Researcher: The target is small ribosomal subunit protein uS8 from a Chlamydiota bacterium: MTVSDPIADLIVRIKNGIAAEHKYVDCPLSKQKVAILAVLKELGFINDYVVNEELRLVRVYLRYAAKLFVVSHDARSPCLS

The starting antibody Fv, numbered sequentially along each chain, is: VH: DVQLQESGPGLVKPSQSLSLTCTVTGYSISSGGLLNWIRQFPGNKLEWMGYITFNDLTAYNPSLKSRISITRDTSKNQFFLQLNSVTTEDTATYYCAITTRYPHYWGQGTLVTVSA VL: DIVLTQSPTIMSVSPGEKVTLTCSASSSLIFSTMYWYQQKPGSSPKVWIYSTSNLASGVPARFSGSGSGTSYSLTISSMEAEDAASYFCLQAALLSFTFGGGTKLELK

In silico complex, binder last:
């Protein structure tokens, strides 16, 4: 498969956001990135993406596997299931 | 009800181009999904050849990338395979398929034989 | 460049026996998931398991899928005659797909 440099940049930003447990990451807007994000959404690798033309960015909403909610002590947030 | 139907010549001579059409009913190829071509060789090995997406992104198997082209025509709800410079090793059953995370829709396949 | 290895190429199993089919990936990539297809002679492949462990519609409950990283399996808890078929794993990784070589499951 032929993969361009914009794909590598996008993947790194998403990987870093997942490692930091962010809800989303922002990327500079480009038509190629939007096309790639549409495929990632279609295959279920991300939850969604939203284009902001005014700020020239695209916001990528990251997907995490559903977590079993476990409250064993005060160290955990109950906010997402 | 989603249906995919492969069509094209069943016999192609070496060094010529193989051209196939996938005609899709019950699903709009412009609304979603990856529009794939997959082939199955004698002996049952499957090979993903490539796809074009609903938004015109293409991806090809590196082993074919110099010889393959996948295109679509949304007005006819069709997508196409062109494989150039064929040899007898390209003899296979060719499938078109539309894939998302789930479900996957497959055509019934068309046998293409490459022989002199 | 990902290679999927399915071993053995042919497996013969008596009715009622537990069956485990394996699929090994040459590497583990971000944005990858595993599918399993069942194919009977004269028919196109049918997705049997998607996203590693989810059964496709109509697949009997005796089937299950599991795995992570580079090691994946499809299990049949009790072999039935109708389960004789070829099984292929497929990895969807980033923007590409790769098929395993397949295992033909036969009834003894």
């Amino acid at each position: 498969m032929t993969v361009s440099d914009p794909i590598a940049d996008l993947i790194v930003r998403i990987k870093n956001g997942i490692a930091a447990e962010h809800k989303y990451v922002d990327c500079p807007l480009s038509k190629q990135k939007v096309a790639i994000l549409a495929v990632l959404k279609e295959l279920g690798f991300i939850n969604d993406y939203v284009v902001n033309e005014e700020l020239r960015l695209v916001r990528v909403y990251l997907r995490y596997a559903a977590k079993l909610f476990v409250v064993s002590h005060d160290a955990r947030s109950p906010c997402l299931s | 009800d989603v249906q995919l139907q492969e069509s094209g010549p069943g016999l192609v001579k070496p060094s010529q181009s193989l051209s196939l059409t996938c005609t899709v009913t019950g699903y709009s190829i412009s609304s979603g999904g990856l529009l794939n071509w997959i082939r199955q060789f004698p002996g049952n090995k499957l090979e993903w050849m490539g796809y074009i997406t609903f938004n015109d992104l293409t991806a090809y198997n590196p082993s074919l990338k110099s010889r393959i082209s996948i295109t679509r025509d949304t007005s006819k709800n069709q997508f196409f395979l062109q494989l150039n410079s064929v040899t007898t090793e390209d003899t296979a059953t060719y499938y078109c398929a539309i894939t998302t995370r789930y479900p996957h829709y497959w055509g019934q396949g068309t046998l293409v034989t490459v022989s002199a | 460049d990902i290679v999927l290895t399915q071993s053995p190429t042919i497996m013969s199993v008596s009715p009622g026996e537990k069956v485990t089919l394996t699929c090994s990936a040459s590497s583990s990539l971000i944005f990858s998931t595993m599918y399993w297809y069942q194919q009977k002679p004269g028919s196109s492949p049918k997705v049997w398991i998607y996203s590693t462990s989810n059964l496709a519609s109509g697949v009997p409950a005796r089937f299950s899928g599991s795995g992570s990283g580079t090691s994946y399996s499809l299990t049949i808890s009790s072999m039935e005659a109708e389960d004789a078929a070829s099984y292929f794993c497929l990895q969807a990784a980033l923007l590409s797909f790769t098929f395993g070589g397949g295992t033909k499951l036969e009834l003894k």

All structures and binding outcomes here are computed predictions, not assay results.

Is VH L57P predicted to improve on the starting design?

Modeller: No, it's a predicted step backward. VH L57, in CDR-H2, rests against target I36, while the proline variant has no reliable placement. Proline may distort the loop as well as shortening the hydrophobic side chain.

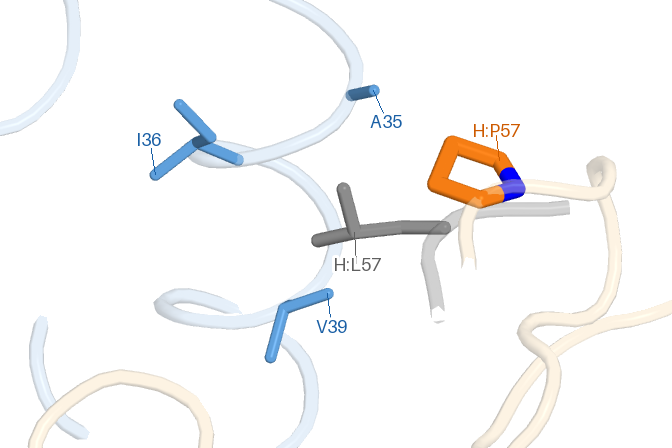
VH L57P is overlaid on the earlier pose near target A35, I36 and V39, with the old side chain gray, the new orange and the target blue. In every panel, a dashed line is a polar contact in that particular model; the text counts only contacts that most of the models share.

Researcher: Could VH L57V+R101P give a tighter modelled hold?

Modeller: No, a far looser one is predicted, with an uncertain pose. VH R101, in CDR-H3, lies against target L43 and G44 and forms a backbone-to-backbone hydrogen bond with target E42. Proline cannot donate such a bond, though the shorter valine at VH 57 may also contribute.

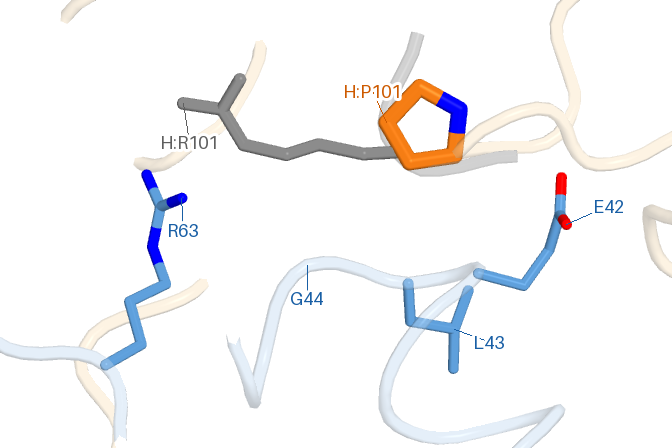
VH R101P is overlaid on the earlier pose beside target E42, L43, G44 and R63.

Researcher: Does VL I30Q+F97V leave predicted binding unchanged?

Modeller: Yes, it's expected to be about the same. In CDR-L1, glutamine meets target K15 as isoleucine does. In CDR-L3, valine gives up the phenylalanine's contact with target L43, apparently at little net cost. The baseline remains the starting design.

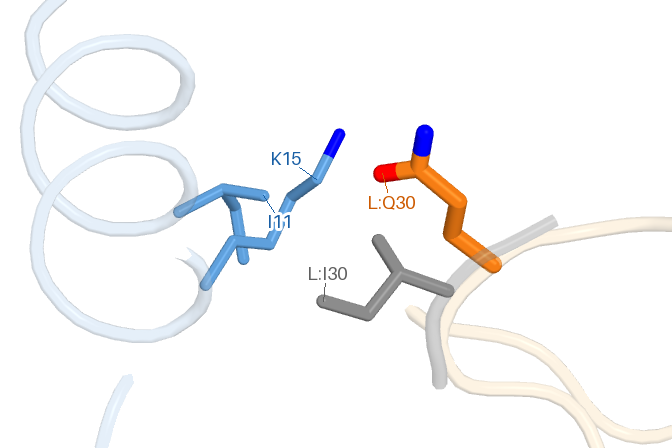
VL I30Q is shown with target I11 and K15.

Researcher: Is modelled binding preserved with VH G32R+T99F+T100S?

Modeller: Preserved and improved, by prediction, so this becomes the baseline. VH R32, in CDR-H1, only grazes target E42, like the glycine it replaces, though its charge may suit that acid. In CDR-H3, F99 newly brushes E42 and S100 keeps threonine's contact. VH L34 gains contact with E42 as VH F54 loses it. No single swap can be credited.

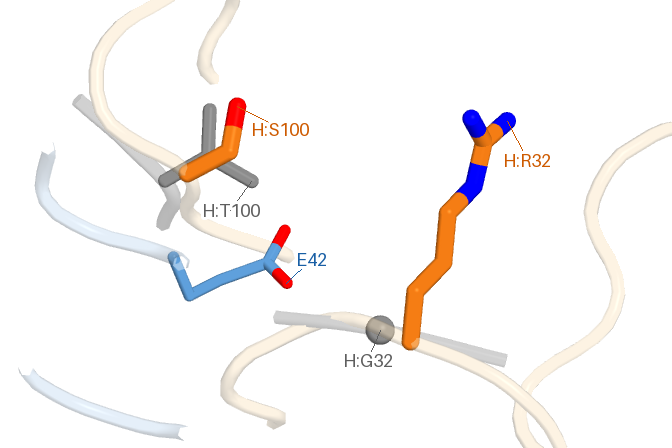
VH T100S and G32R are shown with target E42.

Researcher: Assess whether VH G33N+T53L damages predicted binding.

Modeller: It does; modelled binding suffers badly. VH L53, in CDR-H2, presses on target V39, which threonine only skims, while VH N33 stays as marginal to target E42 as glycine. The pose shifts and VH L34 loses E42, suggesting that the added bulk fits poorly.

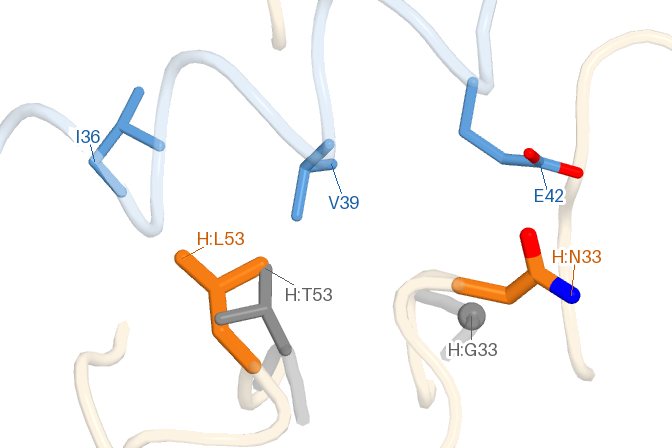
VH T53L and G33N appear near target I36, V39 and E42, with the old binder overlaid on the new pose.

Researcher: Would the predictions prefer VL S32G+T33G over the baseline?

Modeller: No; neither is predicted to bind better. VL 32 stays at the fringe of target F45, VL 33 loses that ring, and VL F31 loses target I18. Gains elsewhere may compensate: VH T53 meets target V39, VH F54 meets target E42, and VH N55 trades packing on target A35 for a hydrogen bond to its backbone.

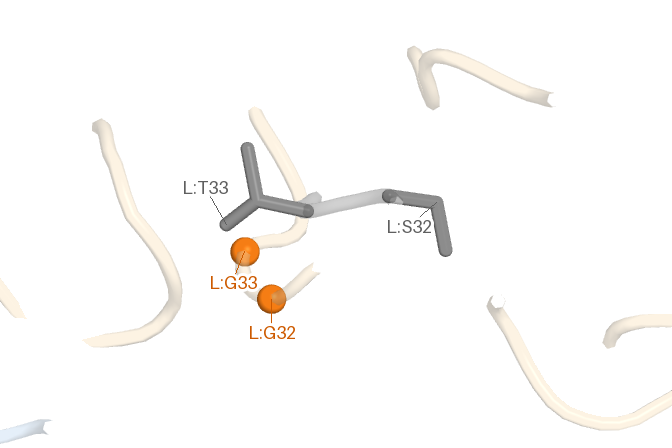
VL S32G and T33G are shown with the old binder overlaid on the new pose and no target residue near enough to draw.

Researcher: Is VH G33N alone a predicted improvement?

Modeller: No, it's a computed step backward. Asparagine hardly reaches target E42, just like glycine, and VH L34 again loses E42, although VL L95 picks up target V3. The loop may need glycine's small size or backbone freedom.

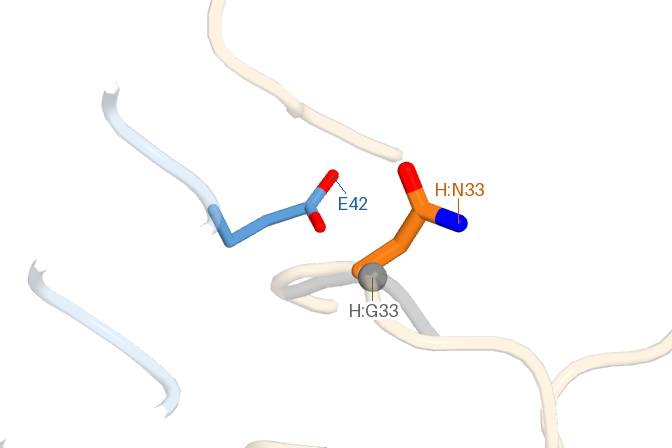
VH G33N is shown with target E42.

Researcher: Could VH G33Y+VL F31N tighten the modelled hold?

Modeller: No, the predicted hold is much looser. The tyrosine reaches target E42, but VH L34 loses it. VL F31 nestles among target I11, I14, I18 and F45, whereas asparagine only brushes I11 and F45. A small polar group probably suits this greasy patch poorly, though losing the glycine may hurt too.

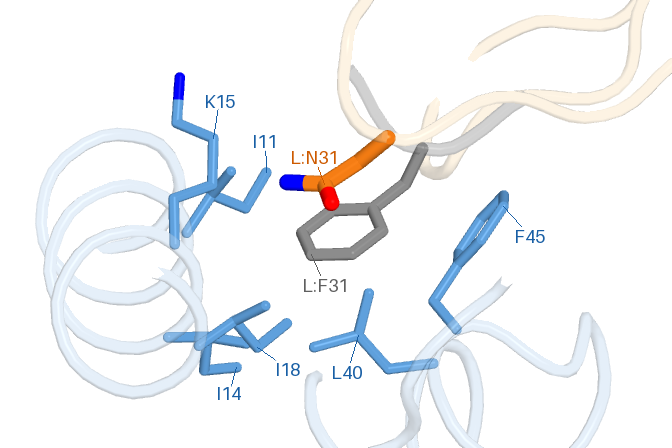
VL F31N is shown with target I11, I14, K15, I18, L40 and F45.

Researcher: Does VH Y51D+N55S leave predicted binding unchanged?

Modeller: No, it falls sharply in the model, and no dependable pose emerges. In the baseline's CDR-H2, Y51 skims target V39 and N55 rests on target A35. Putting a charge near that nonpolar surface may be costly, but the swaps aren't separated.

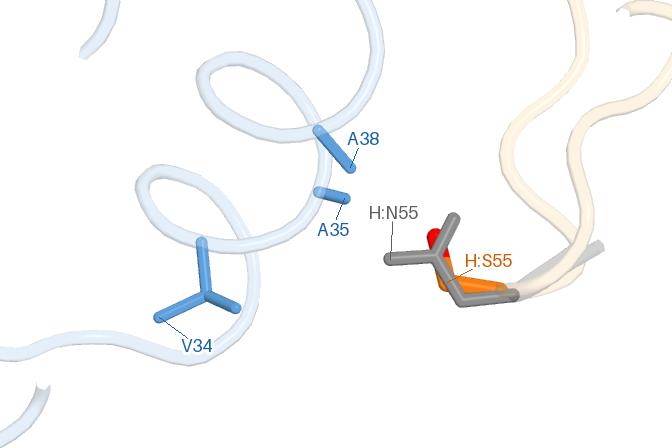
VH N55S is overlaid on the earlier pose near target V34, A35 and A38.

Researcher: Is modelled binding preserved with VH G33V+VL T33Y?

Modeller: No, it's predicted to be greatly reduced. The tyrosine keeps threonine's contact with target F45 and adds hydrogen bonds to target R63 and the target G44 backbone. But the valine loses touch with target E42, the pose shifts, and VH L34, F54 and L57 lose target E42, A38 and A35 respectively. New contacts, including VH R32 with A38, apparently don't repay that rearrangement.

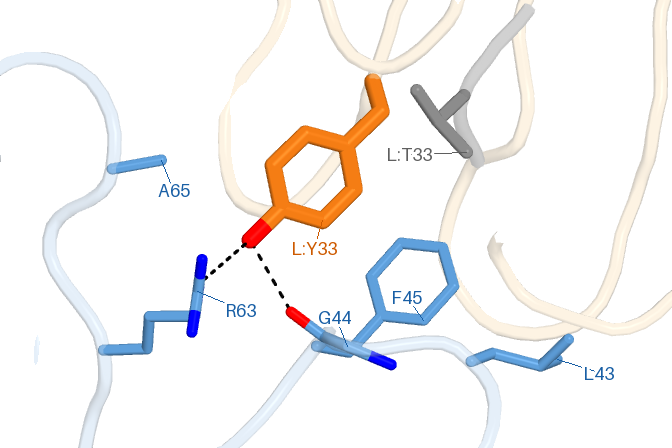
VL T33Y is shown with target L43, G44, F45, R63 and A65.

Researcher: Assess whether VH L57F+VL L94F damages predicted binding.

Modeller: It doesn't; predicted binding improves, and both swaps join the baseline. VH F57 keeps target A35 and I36 and adds V39. VL F94, in CDR-L3, keeps target I11 and L40 and adds I7 and I36. The rings plausibly cover these hydrophobic helices better than leucines, even though VL F31 loses target I11 and VH L34 loses target E42.

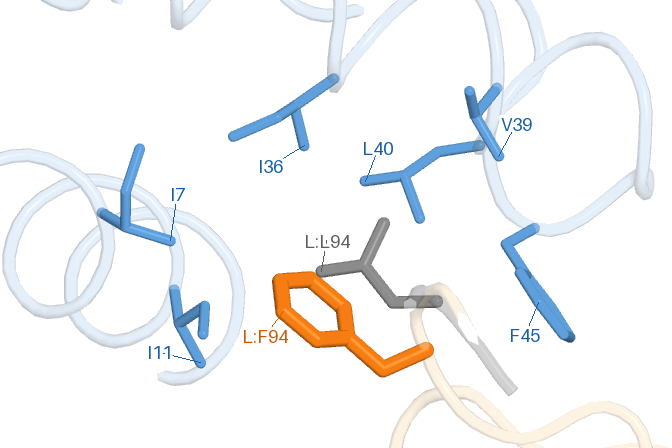
VL L94F is shown with target I7, I11, I36, V39, L40 and F45.

Researcher: Would the predictions prefer VH F57L+S100T over the baseline?

Modeller: No, the baseline is expected to bind better. VH 57 and VH L34 both lose target V39. Threonine touches target E42 as serine does, while VH L34 regains E42 and VH R32 forms a salt bridge with it. This suggests that covering V39 matters, though two swaps are reversed together.

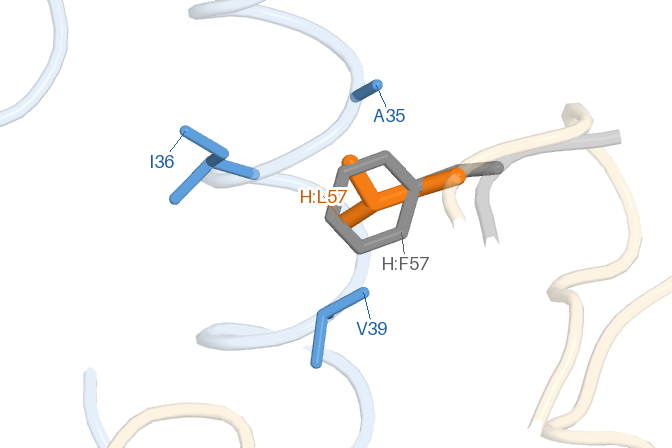
VH F57L is shown with target A35, I36 and V39.

Researcher: Is VL L29G a predicted improvement?

Modeller: Yes, a computed improvement, and it joins the baseline. Neither leucine nor glycine at this CDR-L1 position makes lasting contact with the target, but VL F31 recovers target I11. The effect is probably indirect, with glycine letting the loop seat that ring better.

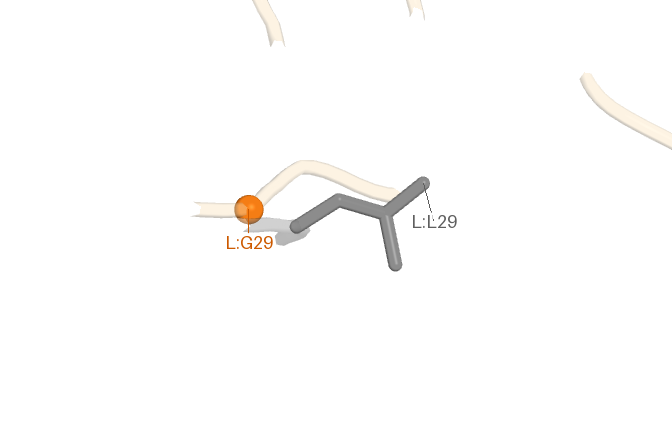
VL L29G is shown with no target residue near enough to draw.

Researcher: Could VH Y51V+VL S32F+F94E tighten the modelled hold?

Modeller: No, a far looser hold is expected. VL E94 keeps target I11 but gives up I7, I36 and L40, and a carboxylate is a poor match for those side chains. VH 51 and VH F57 both lose target V39, while VL 32 still only grazes target F45. Lost hydrophobic coverage is the likely cause.

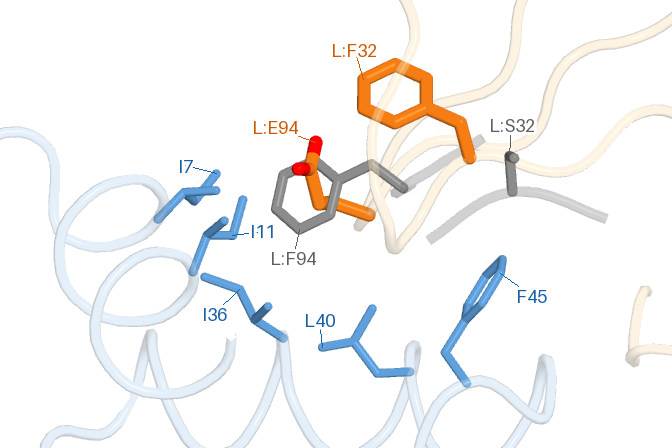
VL F94E and S32F are shown with target I7, I11, I36, L40 and F45.

Researcher: Does VH L34K leave predicted binding unchanged?

Modeller: No, predicted binding drops steeply, and the placement becomes uncertain. VH L34, in CDR-H1, sits against target V39 and L43. Lysine would likely bury a charge there, a cost that nearby target E42 apparently cannot offset.

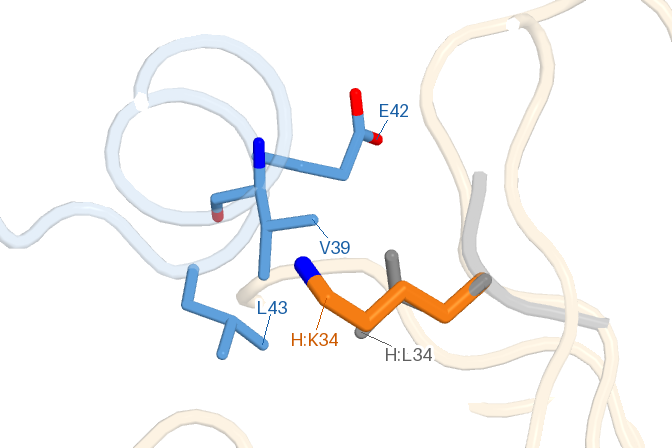
VH L34K is overlaid on the earlier pose near target V39, E42 and L43.

Researcher: Is modelled binding preserved with VL F31V+T33L?

Modeller: No, it's much reduced in the prediction. VL 33 still touches target F45, but the pose shifts, and VL 31 leaves target I11, I14 and L40, keeping F45 and meeting F69. Valine may be too small to anchor this patch, although the leucine could share the blame.

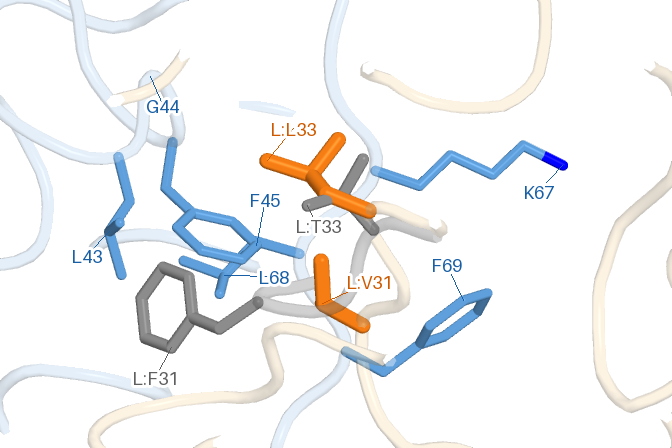
VL F31V and T33L appear near target L43, G44, F45, K67, L68 and F69, with the old binder overlaid on the new pose.

Researcher: Assess whether VH S100F+R101K+VL F31N damages predicted binding.

Modeller: It does; modelled binding suffers severely, with no trustworthy pose. The swaps put bulk beside target E42, replace the arginine lying along target L43 and G44, and remove the ring contacting target I11, I14, L40 and F45. Their separate effects are unknown.

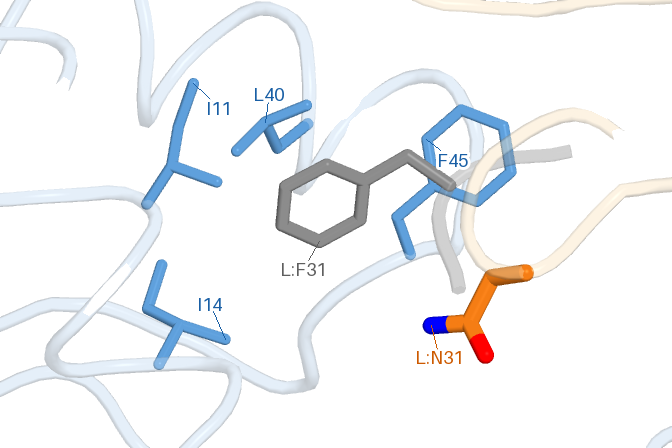
VL F31N is overlaid on the earlier pose near target I11, I14, L40 and F45.

Researcher: Would the predictions prefer VH S100Y over the baseline?

Modeller: No, the baseline is predicted to bind better. Serine sits against target E42, whereas the larger tyrosine scarcely touches it, perhaps because the ring has no room and turns away.

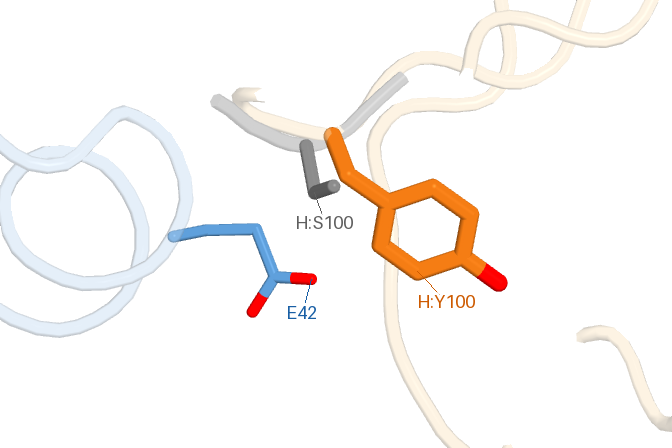
VH S100Y is shown with target E42.

Researcher: Which design is best overall, and what does this target want?

Modeller: The best carries VH G32R+L57F+T99F+T100S and VL L29G+L94F. It has a confidently modelled interface and is predicted to bind far better than the start: VH: DVQLQESGPGLVKPSQSLSLTCTVTGYSISSRGLLNWIRQFPGNKLEWMGYITFNDFTAYNPSLKSRISITRDTSKNQFFLQLNSVTTEDTATYYCAIFSRYPHYWGQGTLVTVSA VL: DIVLTQSPTIMSVSPGEKVTLTCSASSSGIFSTMYWYQQKPGSSPKVWIYSTSNLASGVPARFSGSGSGTSYSLTISSMEAEDAASYFCLQAAFLSFTFGGGTKLELK

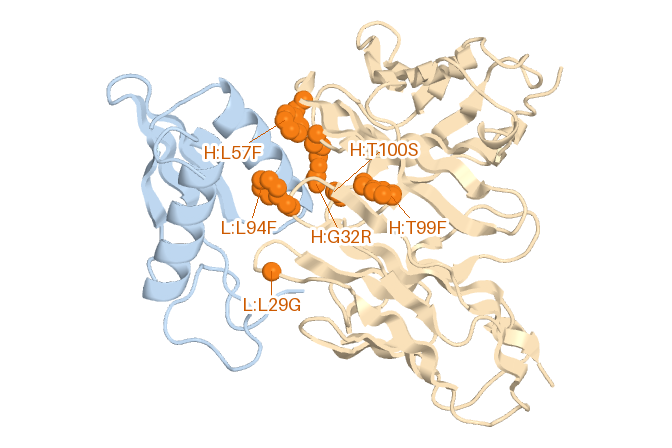
The final complex shows the target in pale blue, the binder in pale orange and the changed side chains as orange spheres.

The predictions favor broad hydrophobic coverage of the target's helices. That means phenylalanine at VL 31 for target I11, I14, L40 and the loop residue F45, at VL 94 for target I7, I11, I36 and L40, and at VH 57 for target A35, I36 and V39. VH L34 covers target V39 and L43, with VH Y51 also on V39.

Around target E42, they favor a small side chain at VH 100 and backbone hydrogen bonds from VH G33 and R101. VH R32 adds a salt bridge in the final model, though its benefit is never isolated. Glycine is favored at VL 29, away from the target, while VL 30 and 97 appear more forgiving.

The predictions argue against charged or smaller replacements for the hydrophobic anchors, proline at VH 57, any of the side chains tried at VH 33, and added bulk that gains a local contact while shifting the whole pose.